User: The target is the CNA-B domain of Staphylococcus aureus serine-aspartate repeat-containing protein D.

Target sequence: VYKIGNYVWEDTNKNGVQELGEKGVGNVTVTVFDNNTNTKVGEAVTKEDGSYLIPNLPNGDYRVEFSNLPKGYEVTPSKQGNNEELDSNGLSSVITVNGKDNLSADLGIYKP

Starting antibody Fv, numbered sequentially along each chain: VH: QVQLVQSGAEVKKPGSSVKVSCKASGYTFTGTYASWVRQAPGQGLEYLGYILDGAGTTNYNDKFKGRVTITADKSTSTAYMELSSLRSEDTAVYYCARDNPEEGDFSMAVWGQGTMVTVSS VL: DVVMTQSPLSLPVTLGQPASISCRSSQSVLAPTGTNFLYWFQQRPGQSPRRLIYKASNRASGVPDRFSGSGSGTDFTLKISRVEAEDVGVYYCMQDLQFPYTFGQGTKLEIK

The two are predicted to dock like this:
């Protein structure tokens, strides 16, 4: 069994890539569904440092949905860089767990 | 605080469509769920589906076999539910319910006043 | 679909006395992460539903502390420690683990 993660951050330069000095955002809700059965497999709330983990997941395709964003924030455009583990996935994305943890389900947000 | 105001009652003929609106007051709801639930006269509650605002991701109860469509307009903070190919058994009060991010309580924390949809020949 | 069964369907109660409502699901609503996706709603006569309890045991904001929820897996209970006149209405449990989300048939609470 494996985990899905990893961060919600304040993307102050709006580039969709988590960078040194950008703060984590707490109290964002992350809900993970088995994408085939449409069943919730877990839910977490991001910690003050922006981190979250959903454990105990077998191999499969999952839909990750972020909700409860802070008032006034917008979502950074997803997949802006070359490293999926550092790129924003947007509010809803499908990710695969295949033989290892998938820590690339991330969200960058900013205040316009 | 957060209020949901739905569009007014409608009387429809079988085979037509209805589109019910649900306007949220107060602020833009990026990253919140909007749910639709109905209640036939004298009956219990039945879940229709949801949309995650911002993502546009929807999930519909297969009982309605593609007759339900849920959309949202971020610029007006309004969610919509359209039910097509109406039948008499679709007569019900239709409710919207939304998360309330200001309170940290999300799942269906705030409900609209309901919209009566009557389907009669 | 997950079937939610409430008992009793009709619950006459003397003012000031306790009330207890049972909800049983046809399959577990406990996610692998340990969360029970079970909710309680109150619908007063002529009003929209109001959320009372989320995630089986958490009281929603503004809900009096005389309301409490308990249970896990398939068996859940809503308790009102001392019934007041304003508690008249229909109470519904709901699961949102497996789509489509489903409600119990309702329990009508009346003052006798």
């Amino acid at each position: 069994v494996y985990k899905i993660g990893n961060y919600v951050w304040e993307d102050t330069n709006k580039n969709g890539v988590q960078e040194l000095g950008e703060k984590g955002v707490g109290n964002v809700t992350v809900t993970v569904f088995d994408n085939n059965t449409n069943t919730k497999v877990g839910e977490a709330v991001t910690k003050e440092d922006g981190s979250y983990l959903i454990p105990n997941l077998p191999n499969g395709d999952y839909r990750v949905e972020f909700s409860n964003l802070p008032k006034g924030y917008e979502v950074t455009p997803s997949k802006q860089g070359n490293n999926e583990e550092l790129d924003s996935n947007g509010l809803s994305s499908v990710i695969t767990v295949n033989g290892k943890d998938n820590l690339s389900a991330d969200l960058g947000i900013y205040k316009p | 605080q957060v209020q949901l105001v739905q569009s007014g009652a409608e009387v429809k003929k079988p085979g037509s469509s209805v589109k019910v609106s649900c306007k949220a007051s107060g602020y833009t709801f990026t990253g919140t769920y909007a749910s639709w639930v109905r209640q036939a006269p004298g009956q219990g509650l039945e879940y229709l589906g949801y949309i995650l605002d911002g993502a546009g991701t929807t999930n519909y109860n297969d009982k309605f076999k593609g007759r339900v469509t849920i959309t949202a307009d971020k610029s007006t903070s309004t969610a919509y539910m359209e039910l097509s190919s109406l039948r008499s058994e679709d007569t019900a009060v239709y409710y919207c319910a939304r998360d309330n991010p200001e309170e940290g309580d999300f799942s269906m924390a705030v409900w609209g006043q309901g919209t009566m949809v009557t389907v009669s020949s | 679909d997950v079937v939610m069964t409430q008992s009793p369907l009709s619950l006459p109660v003397t003012l000031g006395q306790p009330a207890s409502i049972s909800c049983r699901s046809s399959q577990s609503v406990l996610a692998p992460t340990g969360t029970n996706f079970l909710y309680w709603f109150q619908q007063r006569p002529g009003q929209s539903p109001r959320r009372l309890i989320y995630k089986a045991s958490n009281r929603a904001s503004g809900v009096p502390d005389r309301f409490s929820g308990s249970g896990s897996g398939t068996d859940f209970t809503l308790k009102i420690s001392r019934v007041e006149a304003e508690d008249v209405g229909v109470y519904y449990c709901m699961q949102d683990l497996q789509f489509p989300y489903t409600f119990g048939q309702g329990t009508k609470l009346e003052i006798k």

Reply: All structures and binding effects here are predictions, so experiments might show something different.

User: Heavy-chain Thr57 hydrogen-bonds to target Ser92. Does T57N make a better binder?

Reply: No, it is predicted to be no different, so the starting design remains the template. Asn57 bonds to target Ser92 and Glu65, but losses elsewhere may offset the extra bond.

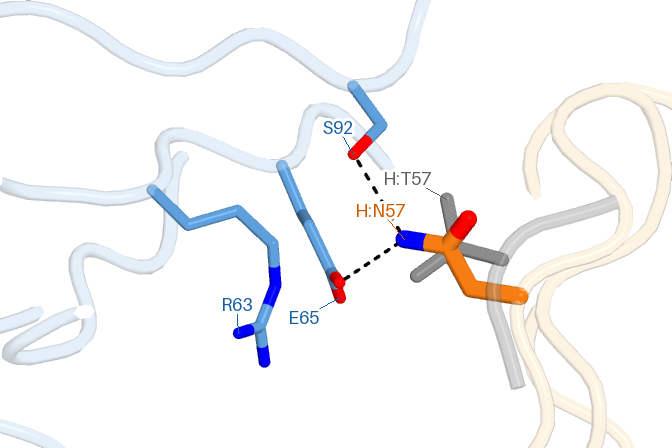
Heavy-chain T57N, with the old side chain gray, the new one orange, and target Arg63, Glu65 and Ser92 blue. The close-ups each come from a single predicted structure, whose polar contacts are dashed; the text goes by what most predictions agree on, which may be fewer bonds.

User: Heavy-chain Thr30 hydrogen-bonds to target Glu74. Would T30W disrupt binding?

Reply: No, predicted binding looks undisturbed. Trp30 finds no stable partner, while its neighbors pick up contacts, suggesting the original bond is dispensable.

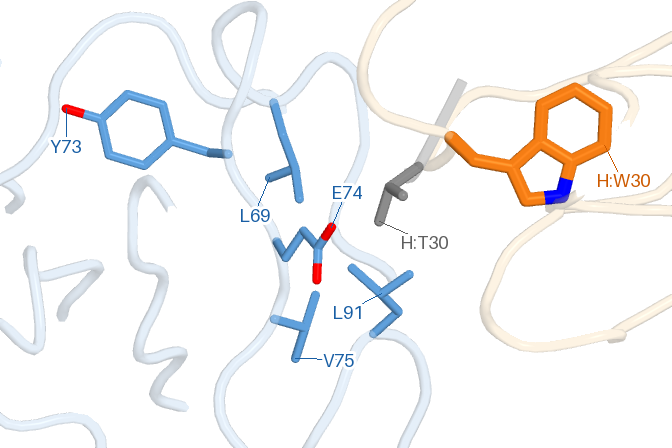
Heavy-chain T30W with target Leu69, Tyr73 and Glu74.

User: Light-chain Phe37 rests against target Lys40 and Glu43. Where does a mutant combining F37E with heavy-chain T30H and T57Y land relative to the template?

Reply: On par, as modelled. His30 makes a backbone bond with target Leu69, and Tyr57 bonds to target Arg63. Glu37 forms a salt bridge with target Lys40 but sits near Glu43, so repulsion may cancel the gains.

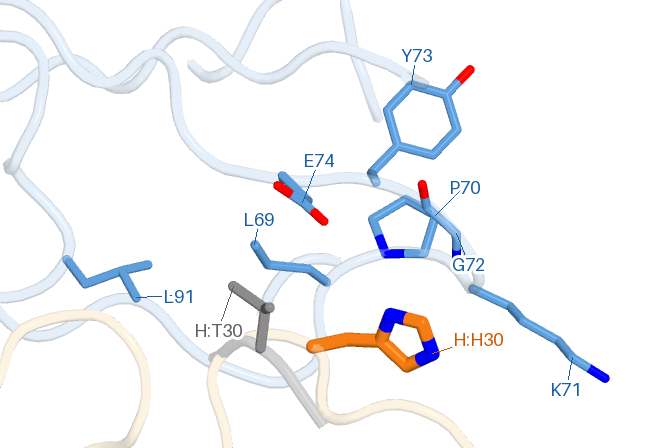
Heavy-chain T30H with target Leu69, Lys71 and Gly72.

User: Light-chain Pro32 contacts target Val41. Does P32M improve binding?

Reply: No, the prediction is about the same. Met32 meets the same valine, apparently trading one nonpolar contact for another.

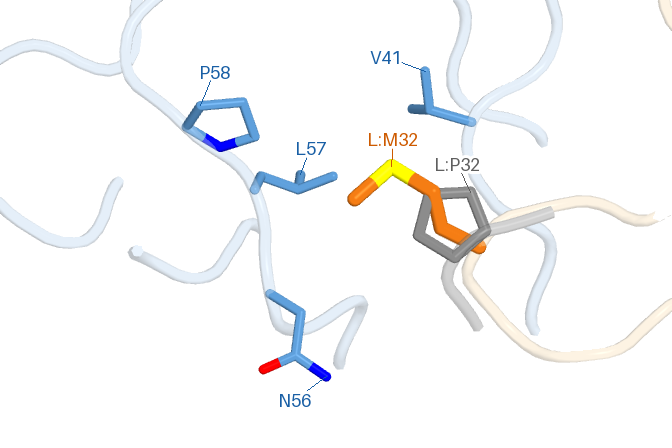
Light-chain P32M with target Val41 and Asn56.

User: Light-chain Gln98 grazes target Asn38 and Thr39. Would Q98H disrupt binding?

Reply: No, it looks undisturbed in the model. His98 only brushes target Thr39, probably too lightly to matter.

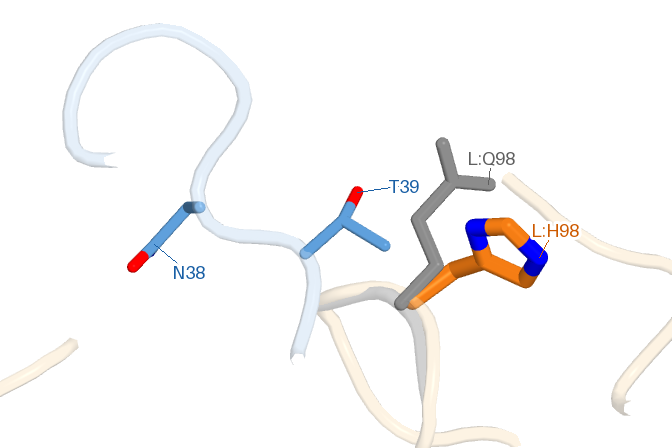
Light-chain Q98H with target Asn38 and Thr39.

User: Heavy-chain Tyr33 hydrogen-bonds to target Glu65 and lies against it and Ser67. Where does Y33V land?

Reply: Below the template in predicted binding. Val33 just skims target Ser67, and likely lacks the reach and hydroxyl needed to engage Glu65.

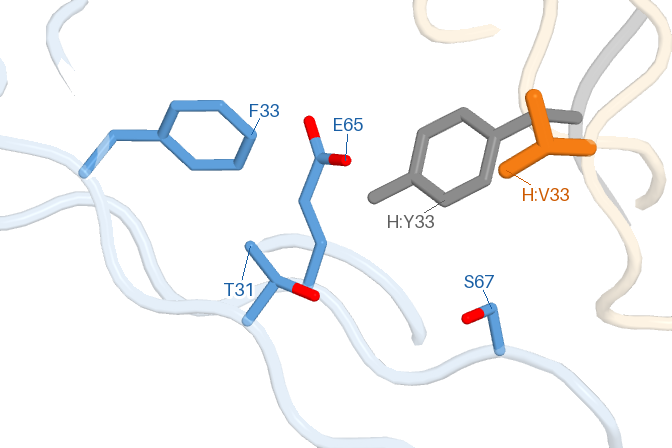
Heavy-chain Y33V with target Glu65 and Ser67.

User: In the heavy chain, Gly31 shares a backbone hydrogen bond with target Asn68, Leu52 contacts target Glu65 and Leu91, and Ser107 has no lasting target contact. Do G31E, L52N and S107G together make a better binder?

Reply: No, computed binding is similar, although the pose shifts. Glu31 keeps the backbone bond and Asn52 bonds to target Glu65, perhaps compensating for packing lost by heavy-chain Tyr33.

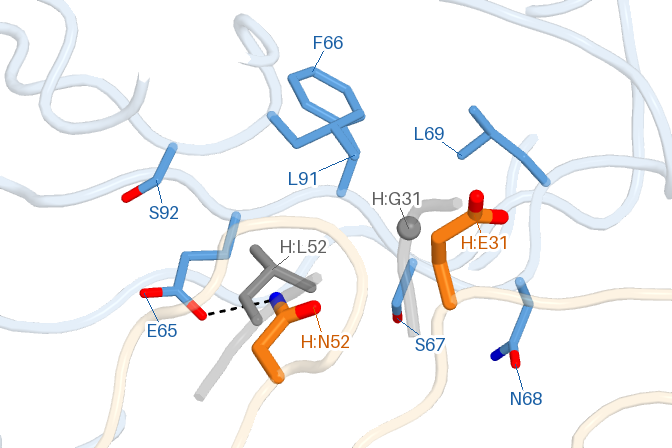
Heavy-chain G31E and L52N with target Glu65, Asn68 and Leu91.

User: Heavy-chain Gly54 scarcely reaches target Leu91. Would G54M disrupt binding?

Reply: No, binding is expected to hold. Met54 settles against target Leu69, but contacts lost elsewhere may balance that.

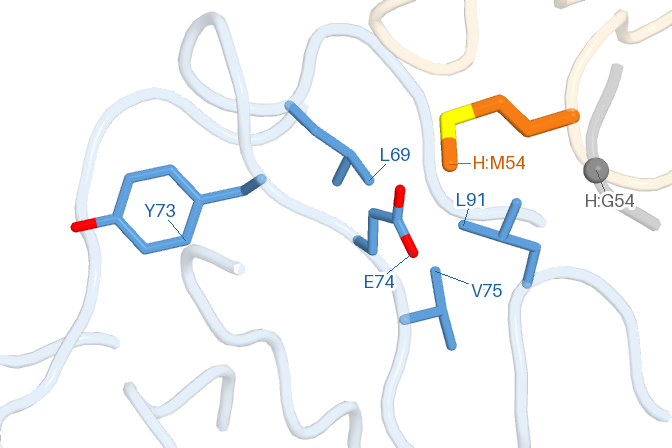
Heavy-chain G54M with target Leu69 and Leu91.

User: Returning to heavy-chain Tyr33, against target Glu65 and Ser67, where does Y33N land?

Reply: Below the template, by prediction. Asn33 makes no consistent contact. With both a small polar and a small nonpolar residue falling short, tyrosine's reach seems important.

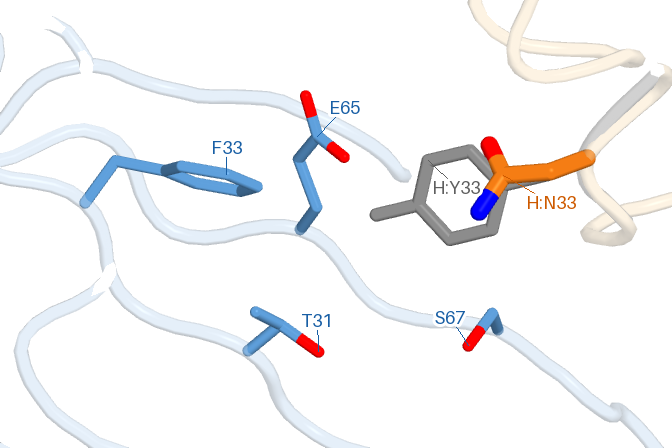
Heavy-chain Y33N with target Glu65 and Ser67.

User: Does light-chain F37D, replacing the ring against target Lys40 and Glu43, improve binding?

Reply: No, predicted binding hardly changes. Like glutamate, Asp37 pairs with target Lys40 while approaching Glu43, so attraction and repulsion plausibly cancel.

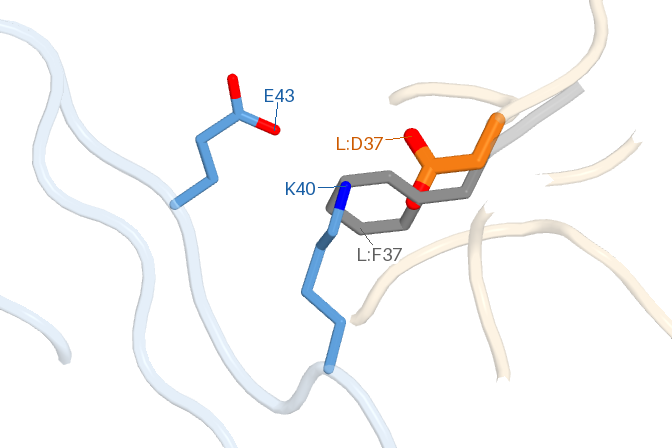
Light-chain F37D with target Lys40 and Glu43.

User: Heavy-chain Gly31 holds target Asn68 through its backbone. Would G31V disrupt binding?

Reply: No, it enhances predicted binding, and this mutant becomes the template. Val31 keeps the bond and nestles against target Leu69 and Leu91, while heavy-chain Thr28 and Thr30 gain backbone bonds to the target. A nonpolar side chain probably suits this leucine patch better than glycine or glutamate does.

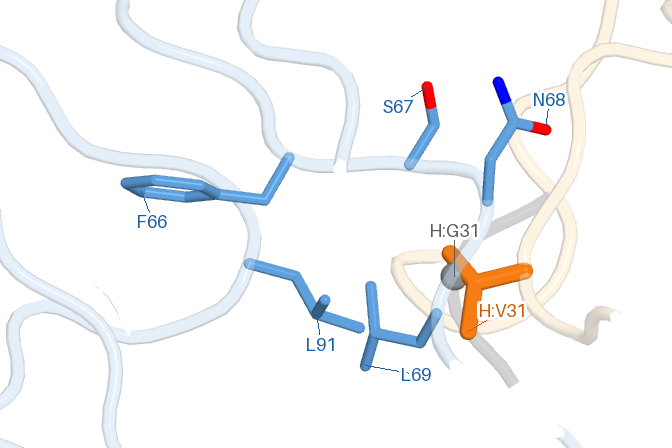
Heavy-chain G31V with target Asn68, Leu69 and Leu91.

User: Heavy-chain Asp105 has no stable target contact. Where does D105N land relative to the new template?

Reply: Above it in the predictions, so the mutation is carried forward. Asn105 hydrogen-bonds to target Thr31, Glu43 and Ser67. The neutral amide can donate hydrogen bonds, and likely fits beside Glu43 where aspartate would be repelled.

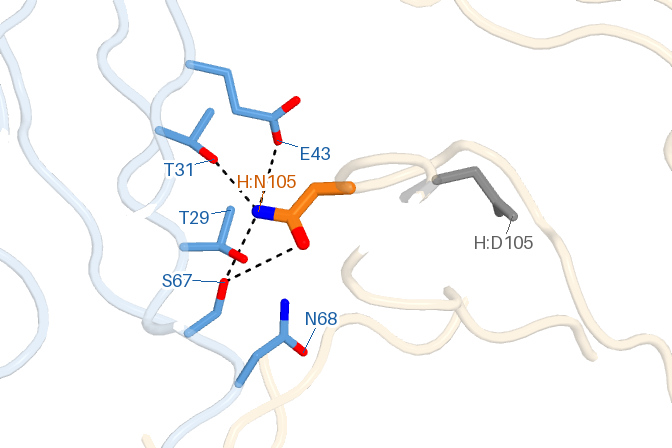
Heavy-chain D105N with target Thr31, Glu43 and Ser67, the old binder overlaid on the new pose.

User: Heavy-chain Leu52 now leans on target Glu65. Does L52E make a better binder?

Reply: No, a far worse one is predicted. Glu52 only grazes target Glu65, Phe66 and Ser67, and heavy-chain Thr30 loses its backbone bond to target Asn68. Repulsion between the glutamates is a likely cause.

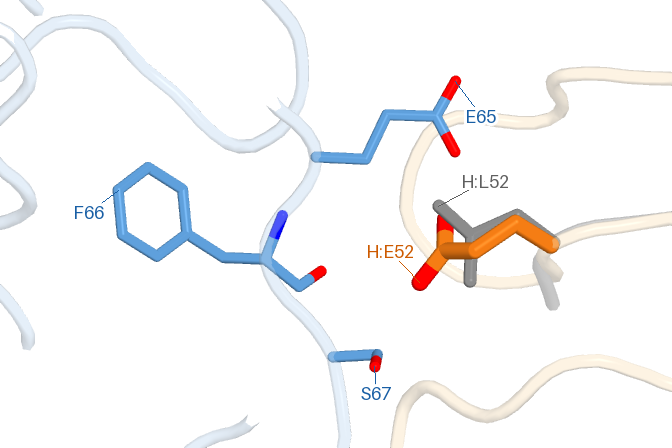
Heavy-chain L52E with target Glu65, Phe66 and Ser67.

User: Would shortening that same heavy-chain leucine with L52A disrupt binding?

Reply: Yes, modelled binding weakens. Ala52 hardly reaches target Glu65, and heavy-chain Thr28 and Thr30 lose backbone bonds. Alanine adds no charge, so size appears to matter too.

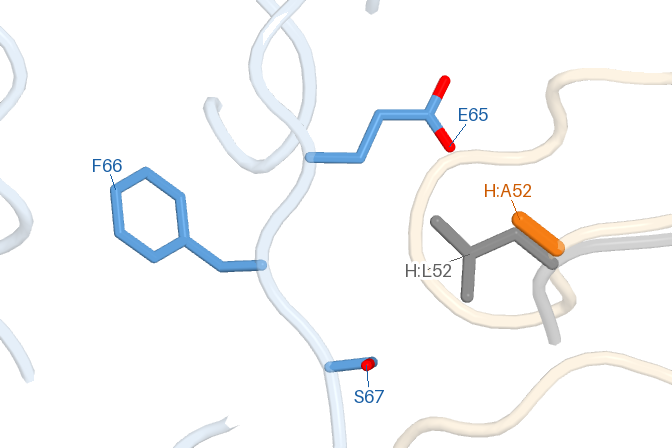
Heavy-chain L52A with target Glu65, Phe66 and Ser67.

User: Light-chain Leu97 lies against target Thr39 and Lys40, with a backbone bond to the latter. Where does L97Y land?

Reply: On par with the template, as computed. Tyr97 preserves those contacts, which may be why the ring is tolerated.

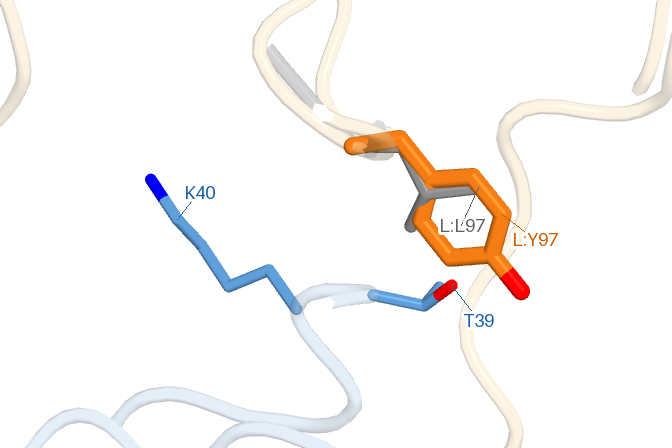
Light-chain L97Y with target Thr39 and Lys40.

User: Heavy-chain Gly104 brushes target Glu43. Does G104N make a better binder?

Reply: No, the model predicts a worse one. Asn104 bonds to target Thr29 and Asn68, but heavy-chain Thr28 and Thr30 lose backbone bonds. The added side chain may unsettle their loop.

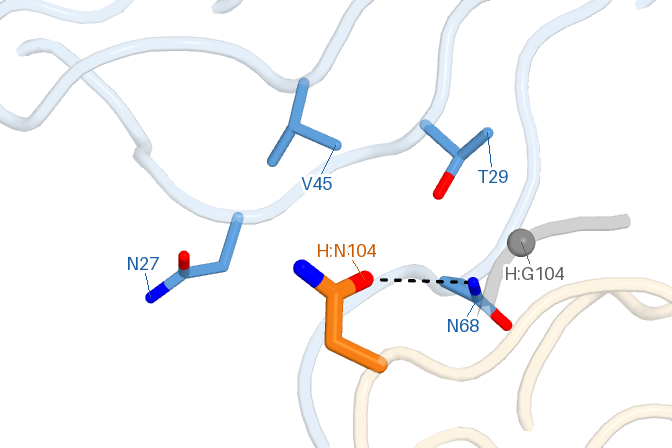
Heavy-chain G104N with target Thr29 and Asn68, the old binder overlaid on the new pose.

User: Light-chain Tyr101 lightly touches target Phe33 and Lys40. Would Y101E disrupt binding?

Reply: Yes, predicted binding is disrupted. Glu101 has no steady partner, and light-chain Asp96 and Leu97 each lose a contact with target Lys40. The tyrosine may support the loop that holds this lysine.

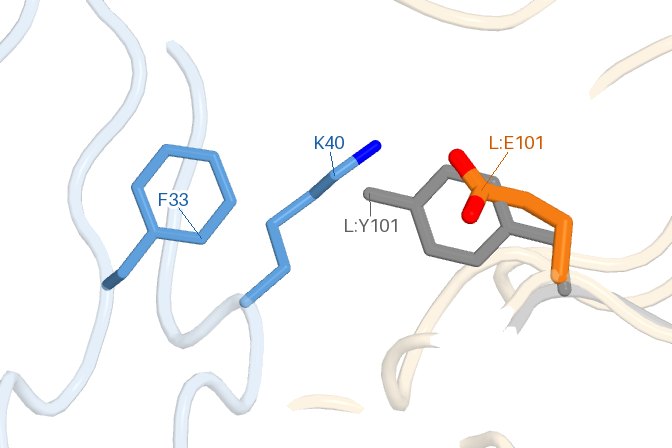
Light-chain Y101E with target Phe33 and Lys40.

User: Back at light-chain Leu97, beside target Thr39 and Lys40, where does L97W land?

Reply: Far below the template in the predictions. The binder cannot be placed reliably, so contacts offer no explanation. Tryptophan may be too bulky for a site that accepts leucine and tyrosine.

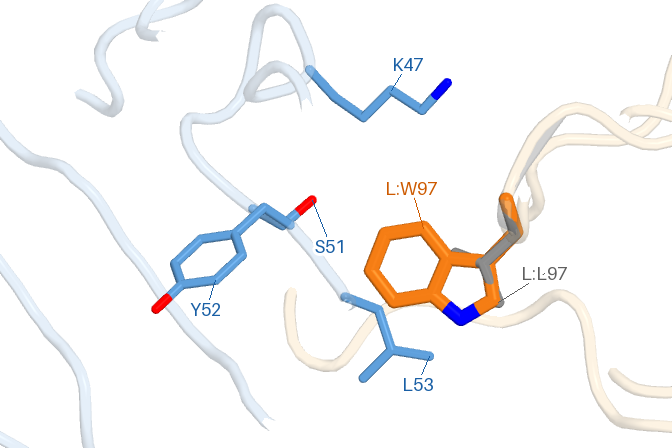
Light-chain L97W with target Lys47, Ser51, Tyr52 and Leu53, the old binder overlaid on the new pose.

User: Heavy-chain Thr32 contacts target Asn68, while heavy-chain Ala34 and Glu102 have no stable target contacts. Do T32I, A34S and E102L together improve binding?

Reply: Yes, slightly, as predicted, and all three join the template. Leu102 meets target Asn27 and Val45, Ile32 only skims target Asn68, and Ser34 remains without a partner. The leucine's packing may help, but no mutant isolates it.

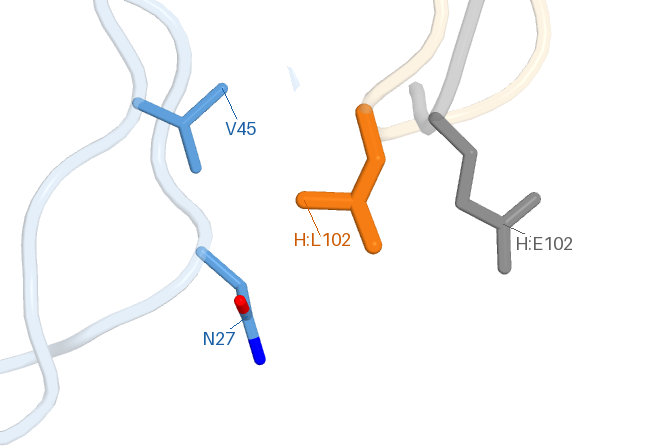
Heavy-chain E102L with target Asn27 and Val45.

User: Which design is best overall?

Reply: The one carrying heavy-chain G31V, T32I, A34S, E102L and D105N, with the light chain unchanged. It is predicted to be far better than the start, with moderate confidence in its interface.

Final sequence: VH: QVQLVQSGAEVKKPGSSVKVSCKASGYTFTVIYSSWVRQAPGQGLEYLGYILDGAGTTNYNDKFKGRVTITADKSTSTAYMELSSLRSEDTAVYYCARDNPLEGNFSMAVWGQGTMVTVSS VL: DVVMTQSPLSLPVTLGQPASISCRSSQSVLAPTGTNFLYWFQQRPGQSPRRLIYKASNRASGVPDRFSGSGSGTDFTLKISRVEAEDVGVYYCMQDLQFPYTFGQGTKLEIK

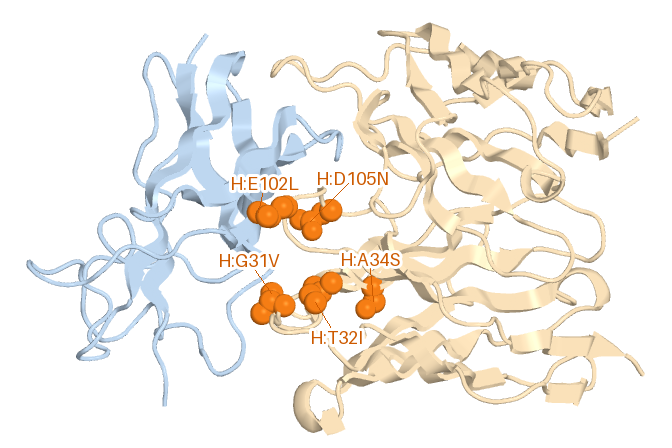
The final complex, with the target pale blue, the binder pale orange and side chains that differ from the start as orange spheres.

User: What does this target want from a binder?

Reply: The predictions favor heavy-chain backbone bonds from positions 28, 30 and 31 to the target's Asn68 to Lys71 loop, with a compact nonpolar residue at 31 covering target Leu69 and Leu91. Facing target Glu65, they favor heavy-chain Tyr33 and an uncharged residue long enough to reach it at 52, such as leucine (asparagine is tolerated in one combination). Near target Glu43, they prefer a neutral amide at heavy-chain 105. In the light chain, Asp96 and Leu97 hold target Lys40, and Lys55 pairs with target Glu43.

They argue against shrinking heavy-chain Tyr33 or Leu52, acids at heavy-chain 52 or 105, asparagine at heavy-chain 104, tryptophan at light-chain 97 and glutamate at light-chain 101. New contacts appear most useful when the existing backbone bonds survive.